# Shaping a nanobody against a siderophore-interacting protein

The target is a siderophore-interacting protein from Pseudomonadota, possibly a single domain of it. Our binder is a nanobody of 113 residues.

Target sequence: MFAGDATALPGIQSIARRLPSGINAKAYVEVPSGDDRQPIDSPARLRVQWMNAQSEPGLTLCQSLLHRPLPTGPGYIWMAGESAAIKKLKLHYLQDRELPRHSVSAKGYWKAGESDHRDS

Starting nanobody: QVQLQESGGGLVQAGGSLRLSCAASGNTSLFKNPGWYRQAPGKEREFVAAIYGTGKTDYADSVKGRFTISRDNAKNTVYLQMNSLKPEDTAVYYCASINYDYWGQGTQVTVSS

Predicted structure:
């Protein structure tokens, strides 16, 4: 599974291009508008759910995913985008759903309201 | 393979209460982080409540303060206590694991005005 905003699209495209054929994959991508949608090429059976951003970055992404059941069986979650939204999803998957650490990758690329996104 | 059986639905007047049960059988290790979802006619299935292995609970905003999720691990059963019911709560209620895409058959809850 992929999850992110427009800043995550290059990473999603790079990874999706290298997926094996014959697997199912899903991407949930929050973009400012339908004009920001881009094709994502993959050998896998990749389905993309495009979502329009609300005023708060990552809100639509979180609303779609925080309570969505995952497919049964082994899988991998790759997430990137606005730091607070991605952290919320990461903590939910690791702590609430208790998914294995090796099955979740989460990267904050930017932080809303700040030019410096790093917190220490 | 896990089997989920919902029960406790029915017809109730607004302001009334119902308690739903969901019994899990078979491979109950797949029944992690159980929750309740509901689907009204012509609408998408929506989240109602979940109870995590940590004991943390989560509720949809529309039911906070009225519904309480609980579980009995010895019985592999999860409960939804529904109080102060409104006509808007009318739906088929489904038990599921929030981790996995397994669903029960559902139980009908009808709240008359």
């Amino acid at each position: 599974m992929f999850a992110g905003d427009a800043t995550a699209l290059p990473g999603i495209q790079s990874i999706a291009r290298r997926l094996p054929s014959g697997i199912n994959a899903k991407a949930y991508v929050e973009v400012p508008s339908g004009d920001d949608r881009q094709p994502i090429d993959s050998p896998a059976r990749l389905r993309v759910q495009w979502m329009n951003a609300q005023s708060e970055p990552g809100l639509t992404l979180c609303q779609s995913l925080l309570h969505r059941p995952l497919p049964t069986g082994p899988g991998y979650i790759w997430m990137a985008g606005e730091s607070a939204a991605i952290k919320k999803l990461k903590l939910h998957y690791l702590q609430d759903r208790e998914l294995p650490r090796h099955s979740v990758s989460a990267k904050g690329y930017w932080k809303a309201g700040e030019s410096d996104h790093r917190d220490s | 393979q896990v089997q989920l059986q919902e029960s406790g639905g029915g017809l109730v007047q607004a302001g009334g209460s119902l308690r739903l049960s969901c019994a899990a059988s078979g491979n109950t290790s797949l029944f992690k982080n159980p929750g309740w979802y509901r689907q009204a006619p012509g609408k998408e299935r929506e989240f109602v409540a979940a109870i995590y292995g940590t004991g943390k609970t989560d509720y949809a905003d529309s039911v906070k303060g009225r519904f309480t999720i609980s579980r009995d691990n010895a019985k592999n059963t999860v409960y939804l206590q529904m109080n102060s019911l409104k006509p808007e709560d009318t739906a088929v209620y489904y038990c599921a694991s929030i981790n996995y895409d397994y669903w029960g058959q559902g139980t009908q809850v009808t709240v008359s005005s």

The site joins two stretches of the target. One runs from helical Leu66 into a loop spanning His67 to Thr72. The other includes helical His92, Gln95, Asp96 and Arg97, then loop residues Glu98 and Leu99. Numbering is sequential along each chain and follows no antibody scheme.

At the start, the binder's CDR3 lies along the first loop and reaches target Arg97. Its CDR2 meets target His67, His92 and Asp96, while framework aromatics lean against target His67 and Pro69.

Every structure and effect here comes from computer prediction, and none is measured. Each mutant alters the binder and is compared with the baseline, the best design so far.

## p.Lys32Leu and p.Tyr102Lys

Is p.Lys32Leu with p.Tyr102Lys harmful or helpful to the complex? Neither: the prediction is roughly neutral, and the baseline stays.

Binder Lys32, in CDR1, only grazes target Glu98, while Tyr102, in CDR3, rests against target Thr72. Neither replacement keeps a steady contact, and a backbone hydrogen bond with target Leu70 shifts from binder Asn99 to Ile98. The original side chains seem to contribute little here.

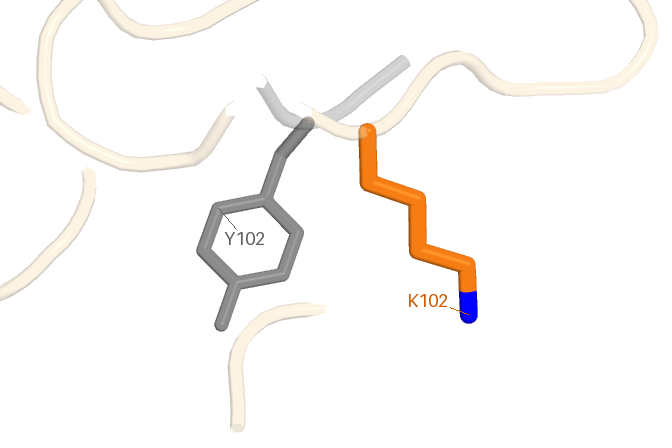
The p.Tyr102Lys change, with the old binder laid onto the new pose, shows the old side chain in gray and the new in orange, with no target residue (blue in these close-ups) near enough to draw. The close-ups each come from a single predicted structure, whose polar contacts are dashed; a bond that most other predictions lack is treated as absent in the text.

## p.Thr54Met and p.Ile98Phe

Would p.Thr54Met with p.Ile98Phe leave the nanobody binding any differently? Yes, more weakly by prediction, so we keep neither.

In the baseline, CDR2's Thr54 brushes target Gln95, and CDR3's Ile98 sits against target His67 while its backbone bonds to Arg97. The mutant cannot be placed reliably on the target. A rigid phenyl ring may be too bulky at binder position 98, but either change could be responsible.

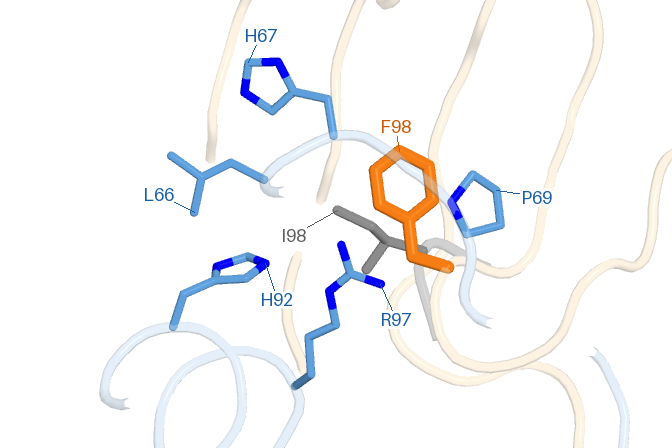
The p.Ile98Phe change beside target Leu66, His67, Pro69, His92 and Arg97.

## p.Ile98Met

Does p.Ile98Met reduce binding? No, it increases predicted binding, and this mutant becomes the baseline.

Binder Met98 keeps isoleucine's contacts, adds packing against target Arg97, and takes over from Asn99 the backbone bond with target Leu70. Binder Asp101 now touches target Pro71, though Tyr100 stops packing against Thr72. Isoleucine branches right beside the backbone, at its beta carbon, so flexible methionine plausibly settles more easily between the target's two stretches.

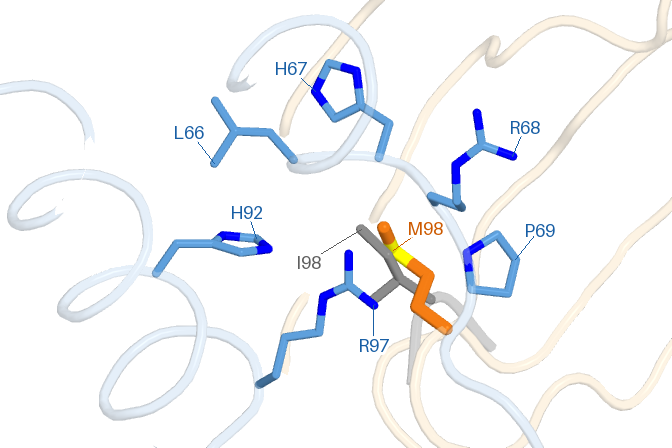
The p.Ile98Met change among target Leu66, His67, Arg68, Pro69, His92 and Arg97.

## p.Tyr100Phe and p.Tyr102Lys

Would p.Tyr100Phe with p.Tyr102Lys hurt the binder's grip? No, binding is expected to hold steady, and the Met98 baseline remains.

Binder Tyr100 makes a backbone hydrogen bond to target Thr72, whereas phenylalanine merely skims Pro69, Leu70 and Thr72. Binder Lys102 lies against Thr72 as tyrosine does, and Asn99 loses its packing with target Arg97. Neither tyrosine hydroxyl appears essential.

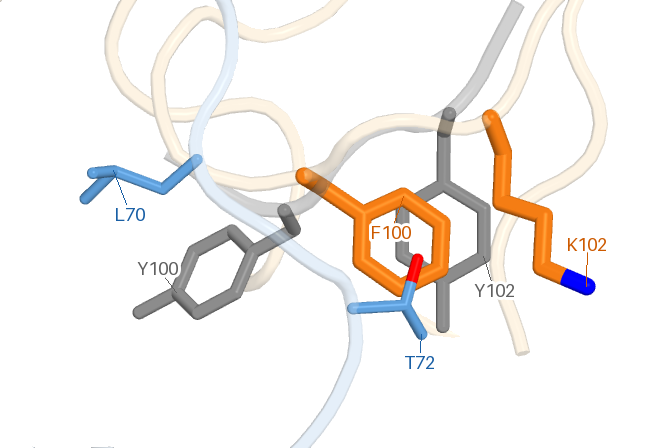
The p.Tyr100Phe and p.Tyr102Lys changes near target Leu70 and Thr72.

## p.Gly53Ala

Is p.Gly53Ala harmful or helpful? It is computed to be about neutral, and we leave it behind.

Glycine and alanine at this CDR2 position both make only glancing contact with target Glu98. A methyl group fits, but offers a carboxylate nothing to pair with.

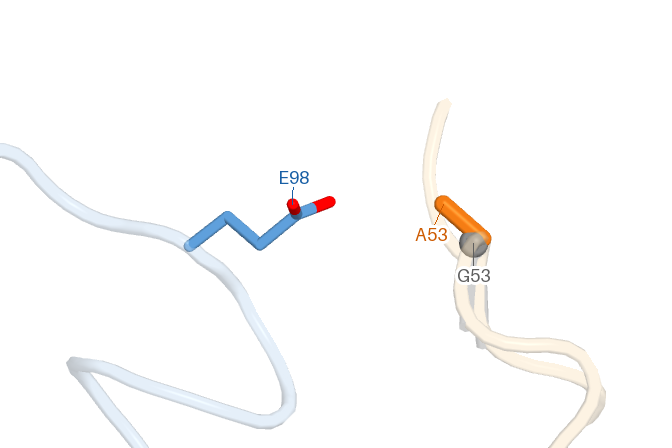
The p.Gly53Ala change next to target Glu98.

## p.Asp58Glu

Would p.Asp58Glu make the nanobody bind differently from the baseline? No, essentially no differently in the model, so aspartate stays.

Binder Asp58, in CDR2, both hydrogen-bonds to target His67 and nestles against it. The longer glutamate keeps only the bond, which suggests that a carboxylate of either length serves.

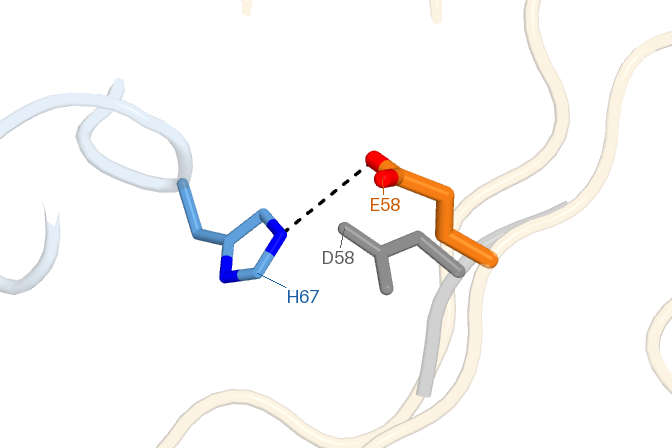
The p.Asp58Glu change next to target His67.

## p.Gly53Arg and p.Met98Leu

Does p.Gly53Arg with p.Met98Leu reduce binding? No, predicted binding rises, and both changes enter the baseline.

Binder Arg53 supplies the reach and positive charge that glycine lacks, lying along target Glu98 and forming a salt bridge. Binder Leu98 gives up methionine's contact with target His67 but retains its interactions with Leu70 and Arg97. Binder Asp101 gains packing with target Leu70 and hydrogen bonds to Thr72, while Lys32 and Asn99 lose packing with target Glu98 and Arg97, respectively. We cannot divide the credit between the two changes.

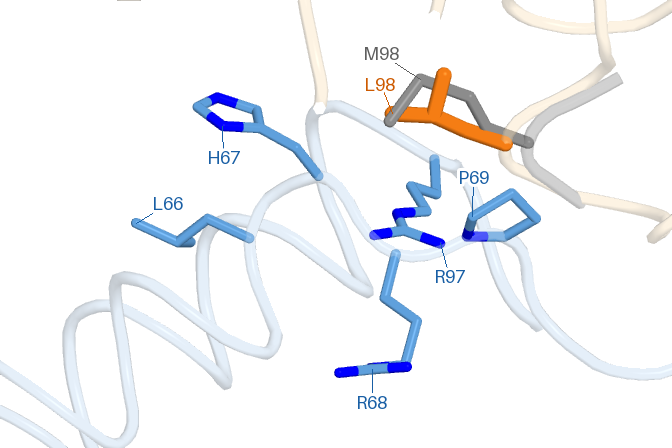
The p.Met98Leu change among target Leu66, His67, Arg68, Pro69 and Arg97.

## p.Leu98Ala

Would p.Leu98Ala hurt the grip? Yes, it is predicted to weaken binding sharply, so leucine stays.

Alanine preserves the position's contacts with target Leu70 and Arg97, and binder Asn99 regains packing with Arg97. Further along, however, binder Asp101 loses its packing with target Leu70 and its newly gained bonds to Thr72. Leucine's bulk may fill space that helps seat the rest of CDR3.

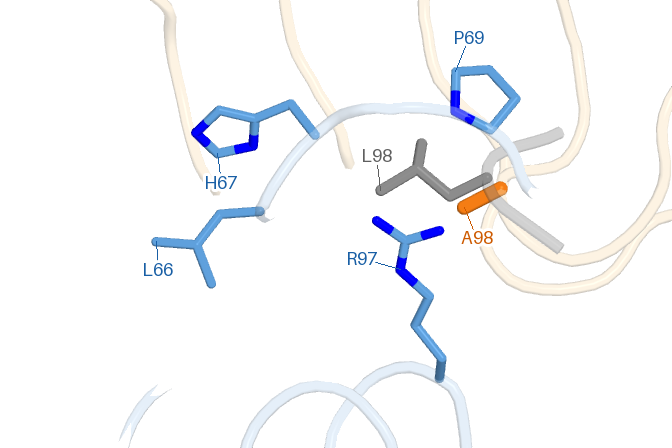
The p.Leu98Ala change beside target Leu66, His67, Pro69 and Arg97.

## p.Tyr102His

Does p.Tyr102His harm or help the complex? Neither, according to the prediction, and the baseline stands.

Histidine loses tyrosine's steady contact with target Thr72. Binder Asp101 trades packing with target Leu70 and Pro71 for Pro69, and drops a backbone bond to Thr72. Evidently, some of Asp101's contacts can go without an obvious cost.

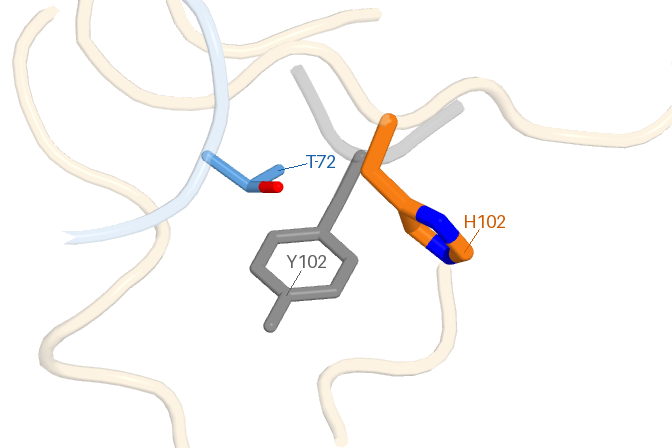
The p.Tyr102His change near target Thr72.

## p.Tyr52Gly and p.Leu98Ile

Would p.Tyr52Gly with p.Leu98Ile alter binding? Yes, the nanobody is modelled as binding far more weakly, and we discard both changes.

Binder Tyr52, in CDR2, lays its ring against target His92 and Asp96. Glycine removes that surface, while isoleucine returns a beta branch to CDR3. No trustworthy pose emerges, so we cannot trace the loss to particular contacts.

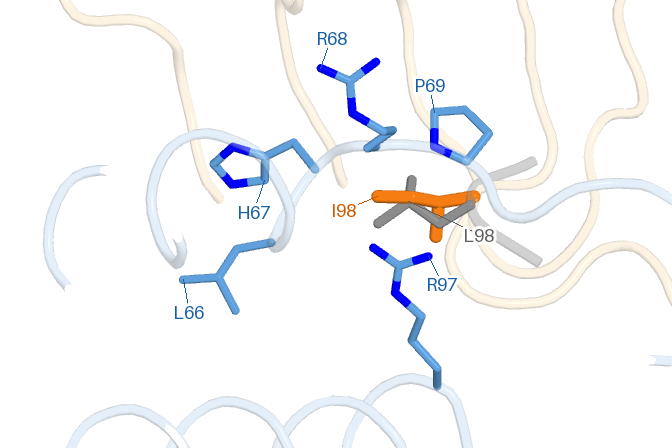
The p.Leu98Ile change among target Leu66, His67, Arg68, Pro69 and Arg97.

## p.Tyr52Phe and p.Leu98Ile

Does p.Tyr52Phe with p.Leu98Ile reduce binding? Yes, predicted binding falls steeply, and the baseline is unchanged.

Binder Phe52 still covers target His92 and Asp96. Binder Ile98 touches target His67 but loses leucine's backbone bond with Leu70 and its packing with Arg97. Binder Asp101 also loses packing with target Leu70 and Pro71, as does Arg53 with target Glu98. This casts suspicion on isoleucine, although the missing tyrosine hydroxyl could matter too.

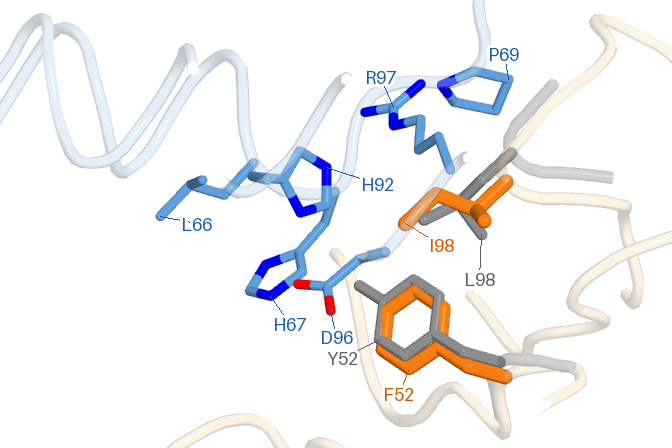
The p.Leu98Ile and p.Tyr52Phe changes with target Leu66, His67, Pro69, His92, Asp96 and Arg97.

## p.Tyr52Met and p.Tyr102Leu

Would p.Tyr52Met with p.Tyr102Leu loosen the binder's hold? Yes, weaker binding is expected, so neither goes forward.

Binder Met52 reaches target Asp96 but misses His92, and Leu102 has no lasting contact with target Thr72. Binder Arg53, Asp58 and Asp101 also lose some packing. Since position 102 tolerates other replacements, the lost ring at 52 is the likelier cause, though this pair cannot prove it.

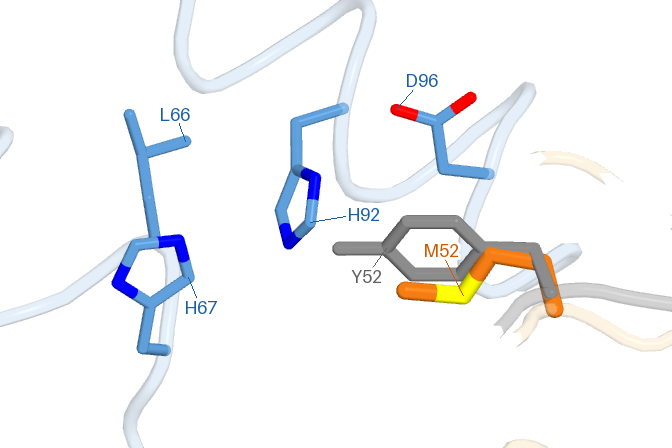
The p.Tyr52Met change beside target Leu66, His67, His92 and Asp96.

## p.Leu98Pro

Is p.Leu98Pro harmful or helpful? Very harmful in the prediction, and we retain leucine.

Proline keeps the position's contacts with target Leu70 and Arg97. Yet binder Asp101 loses packing with Leu70 and a bond to the backbone of target Thr72, and Arg53 stops lying along target Glu98. Like alanine, proline probably fills too little space, and its ring may also constrain CDR3.

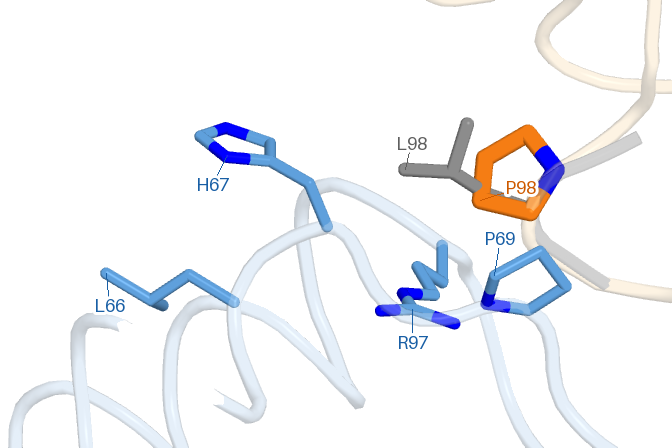
The p.Leu98Pro change beside target Leu66, His67, Pro69 and Arg97.

## p.Arg53Leu and p.Asp58Asn

Would p.Arg53Leu with p.Asp58Asn leave binding any different? Yes, it is computed to be much weaker, and both charged residues stay.

Leucine cannot reproduce binder Arg53's salt bridge with target Glu98, and asparagine neutralizes the binder carboxylate facing target His67. Either loss could matter, but the mutant's placement is too uncertain to tell.

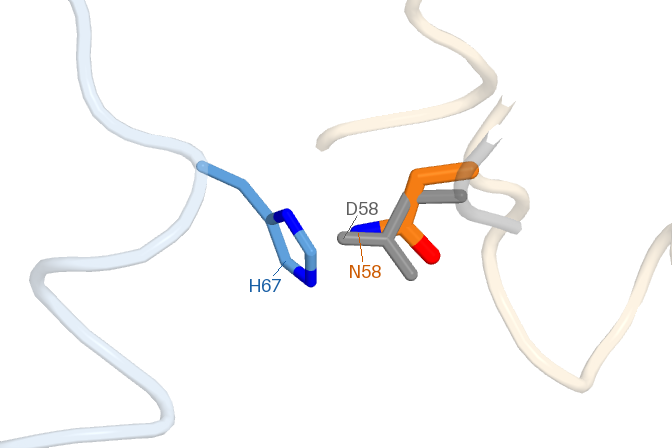
The p.Asp58Asn change near target His67.

## p.Leu98Ile and p.Tyr102Gln

Does p.Leu98Ile with p.Tyr102Gln reduce binding? Yes, the model predicts a reduction, so the baseline holds.

Binder Ile98 touches target His67 and Arg97 but again lacks leucine's backbone bond with Leu70. Binder Gln102 makes no stable contact, and Asp101 loses a backbone bond to target Thr72. Every return to isoleucine fares worse, which suggests a poorer fit than leucine, although another change always accompanies it.

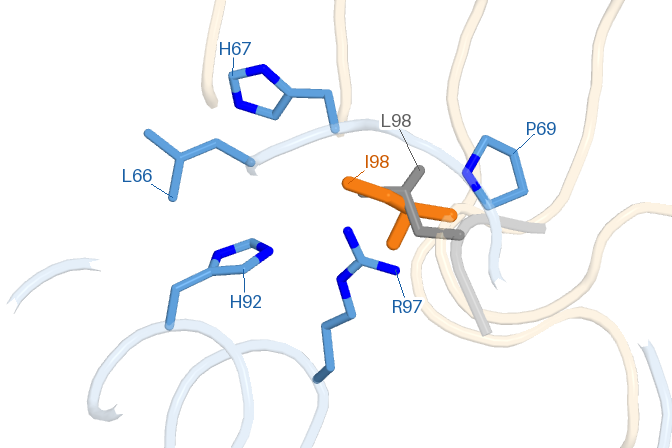
The p.Leu98Ile change beside target Leu66, His67, Pro69, His92 and Arg97.

## p.Thr54Ile and p.Thr57Ile

Would p.Thr54Ile with p.Thr57Ile hurt the grip? No, it is predicted to improve it, and we adopt both.

Neither CDR2 threonine has a steady target contact in the baseline. Binder Ile54 now rests against target Asp96 and Glu98, presumably along their carbon atoms, while Ile57 still makes no steady contact. Binder Lys32 gains packing and a salt bridge with target Glu98, as Arg53 and Asp58 lose some packing. The contacts point toward Ile54, but neither change is tested alone.

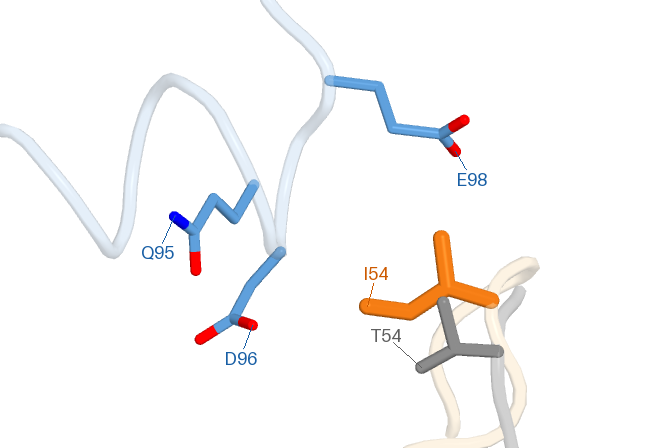
The p.Thr54Ile change beside target Gln95, Asp96 and Glu98.

## The resulting nanobody

The best design overall carries p.Gly53Arg, p.Thr54Ile, p.Thr57Ile and p.Ile98Leu. It is predicted to bind far better than the starting nanobody, with moderate confidence in the modelled interface.

Final sequence: QVQLQESGGGLVQAGGSLRLSCAASGNTSLFKNPGWYRQAPGKEREFVAAIYRIGKIDYADSVKGRFTISRDNAKNTVYLQMNSLKPEDTAVYYCASLNYDYWGQGTQVTVSS

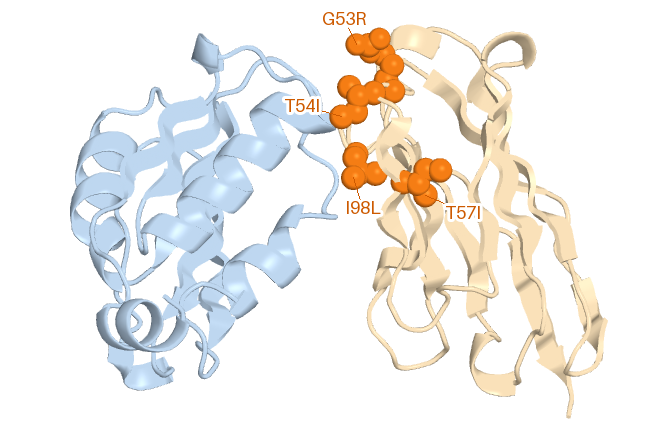
The whole final complex, with the target in pale blue, the binder in pale orange and side chains that differ from the start as orange spheres.

## What this target wants from a binder

The predictions favor a CDR3 that hydrogen-bonds through its backbone to target Leu70 and Arg97, with binder Asp101 engaging target Thr72. Binder position 98 does best with a medium-sized hydrophobic side chain lacking a beta branch, such as leucine or methionine. Framework Tyr37, Phe47 and Trp103 cover target His67 and Pro69, though their importance is untested.

Around the target's acidic residues, the favored design combines positive charge with packing. Binder Lys32 and Arg53 pair with target Glu98, Lys56 pairs with Asp96, and Ile54 touches both. Binder Tyr52 spans target His92 and Asp96. Binder positions 100 and 102 look more forgiving, and 58 accepts either acid.

The predictions argue most clearly against alanine or proline at binder position 98. With less certainty, because the changes come in pairs, they also disfavor isoleucine or phenylalanine there, replacing Tyr52, and removing the charges at 53 and 58 together.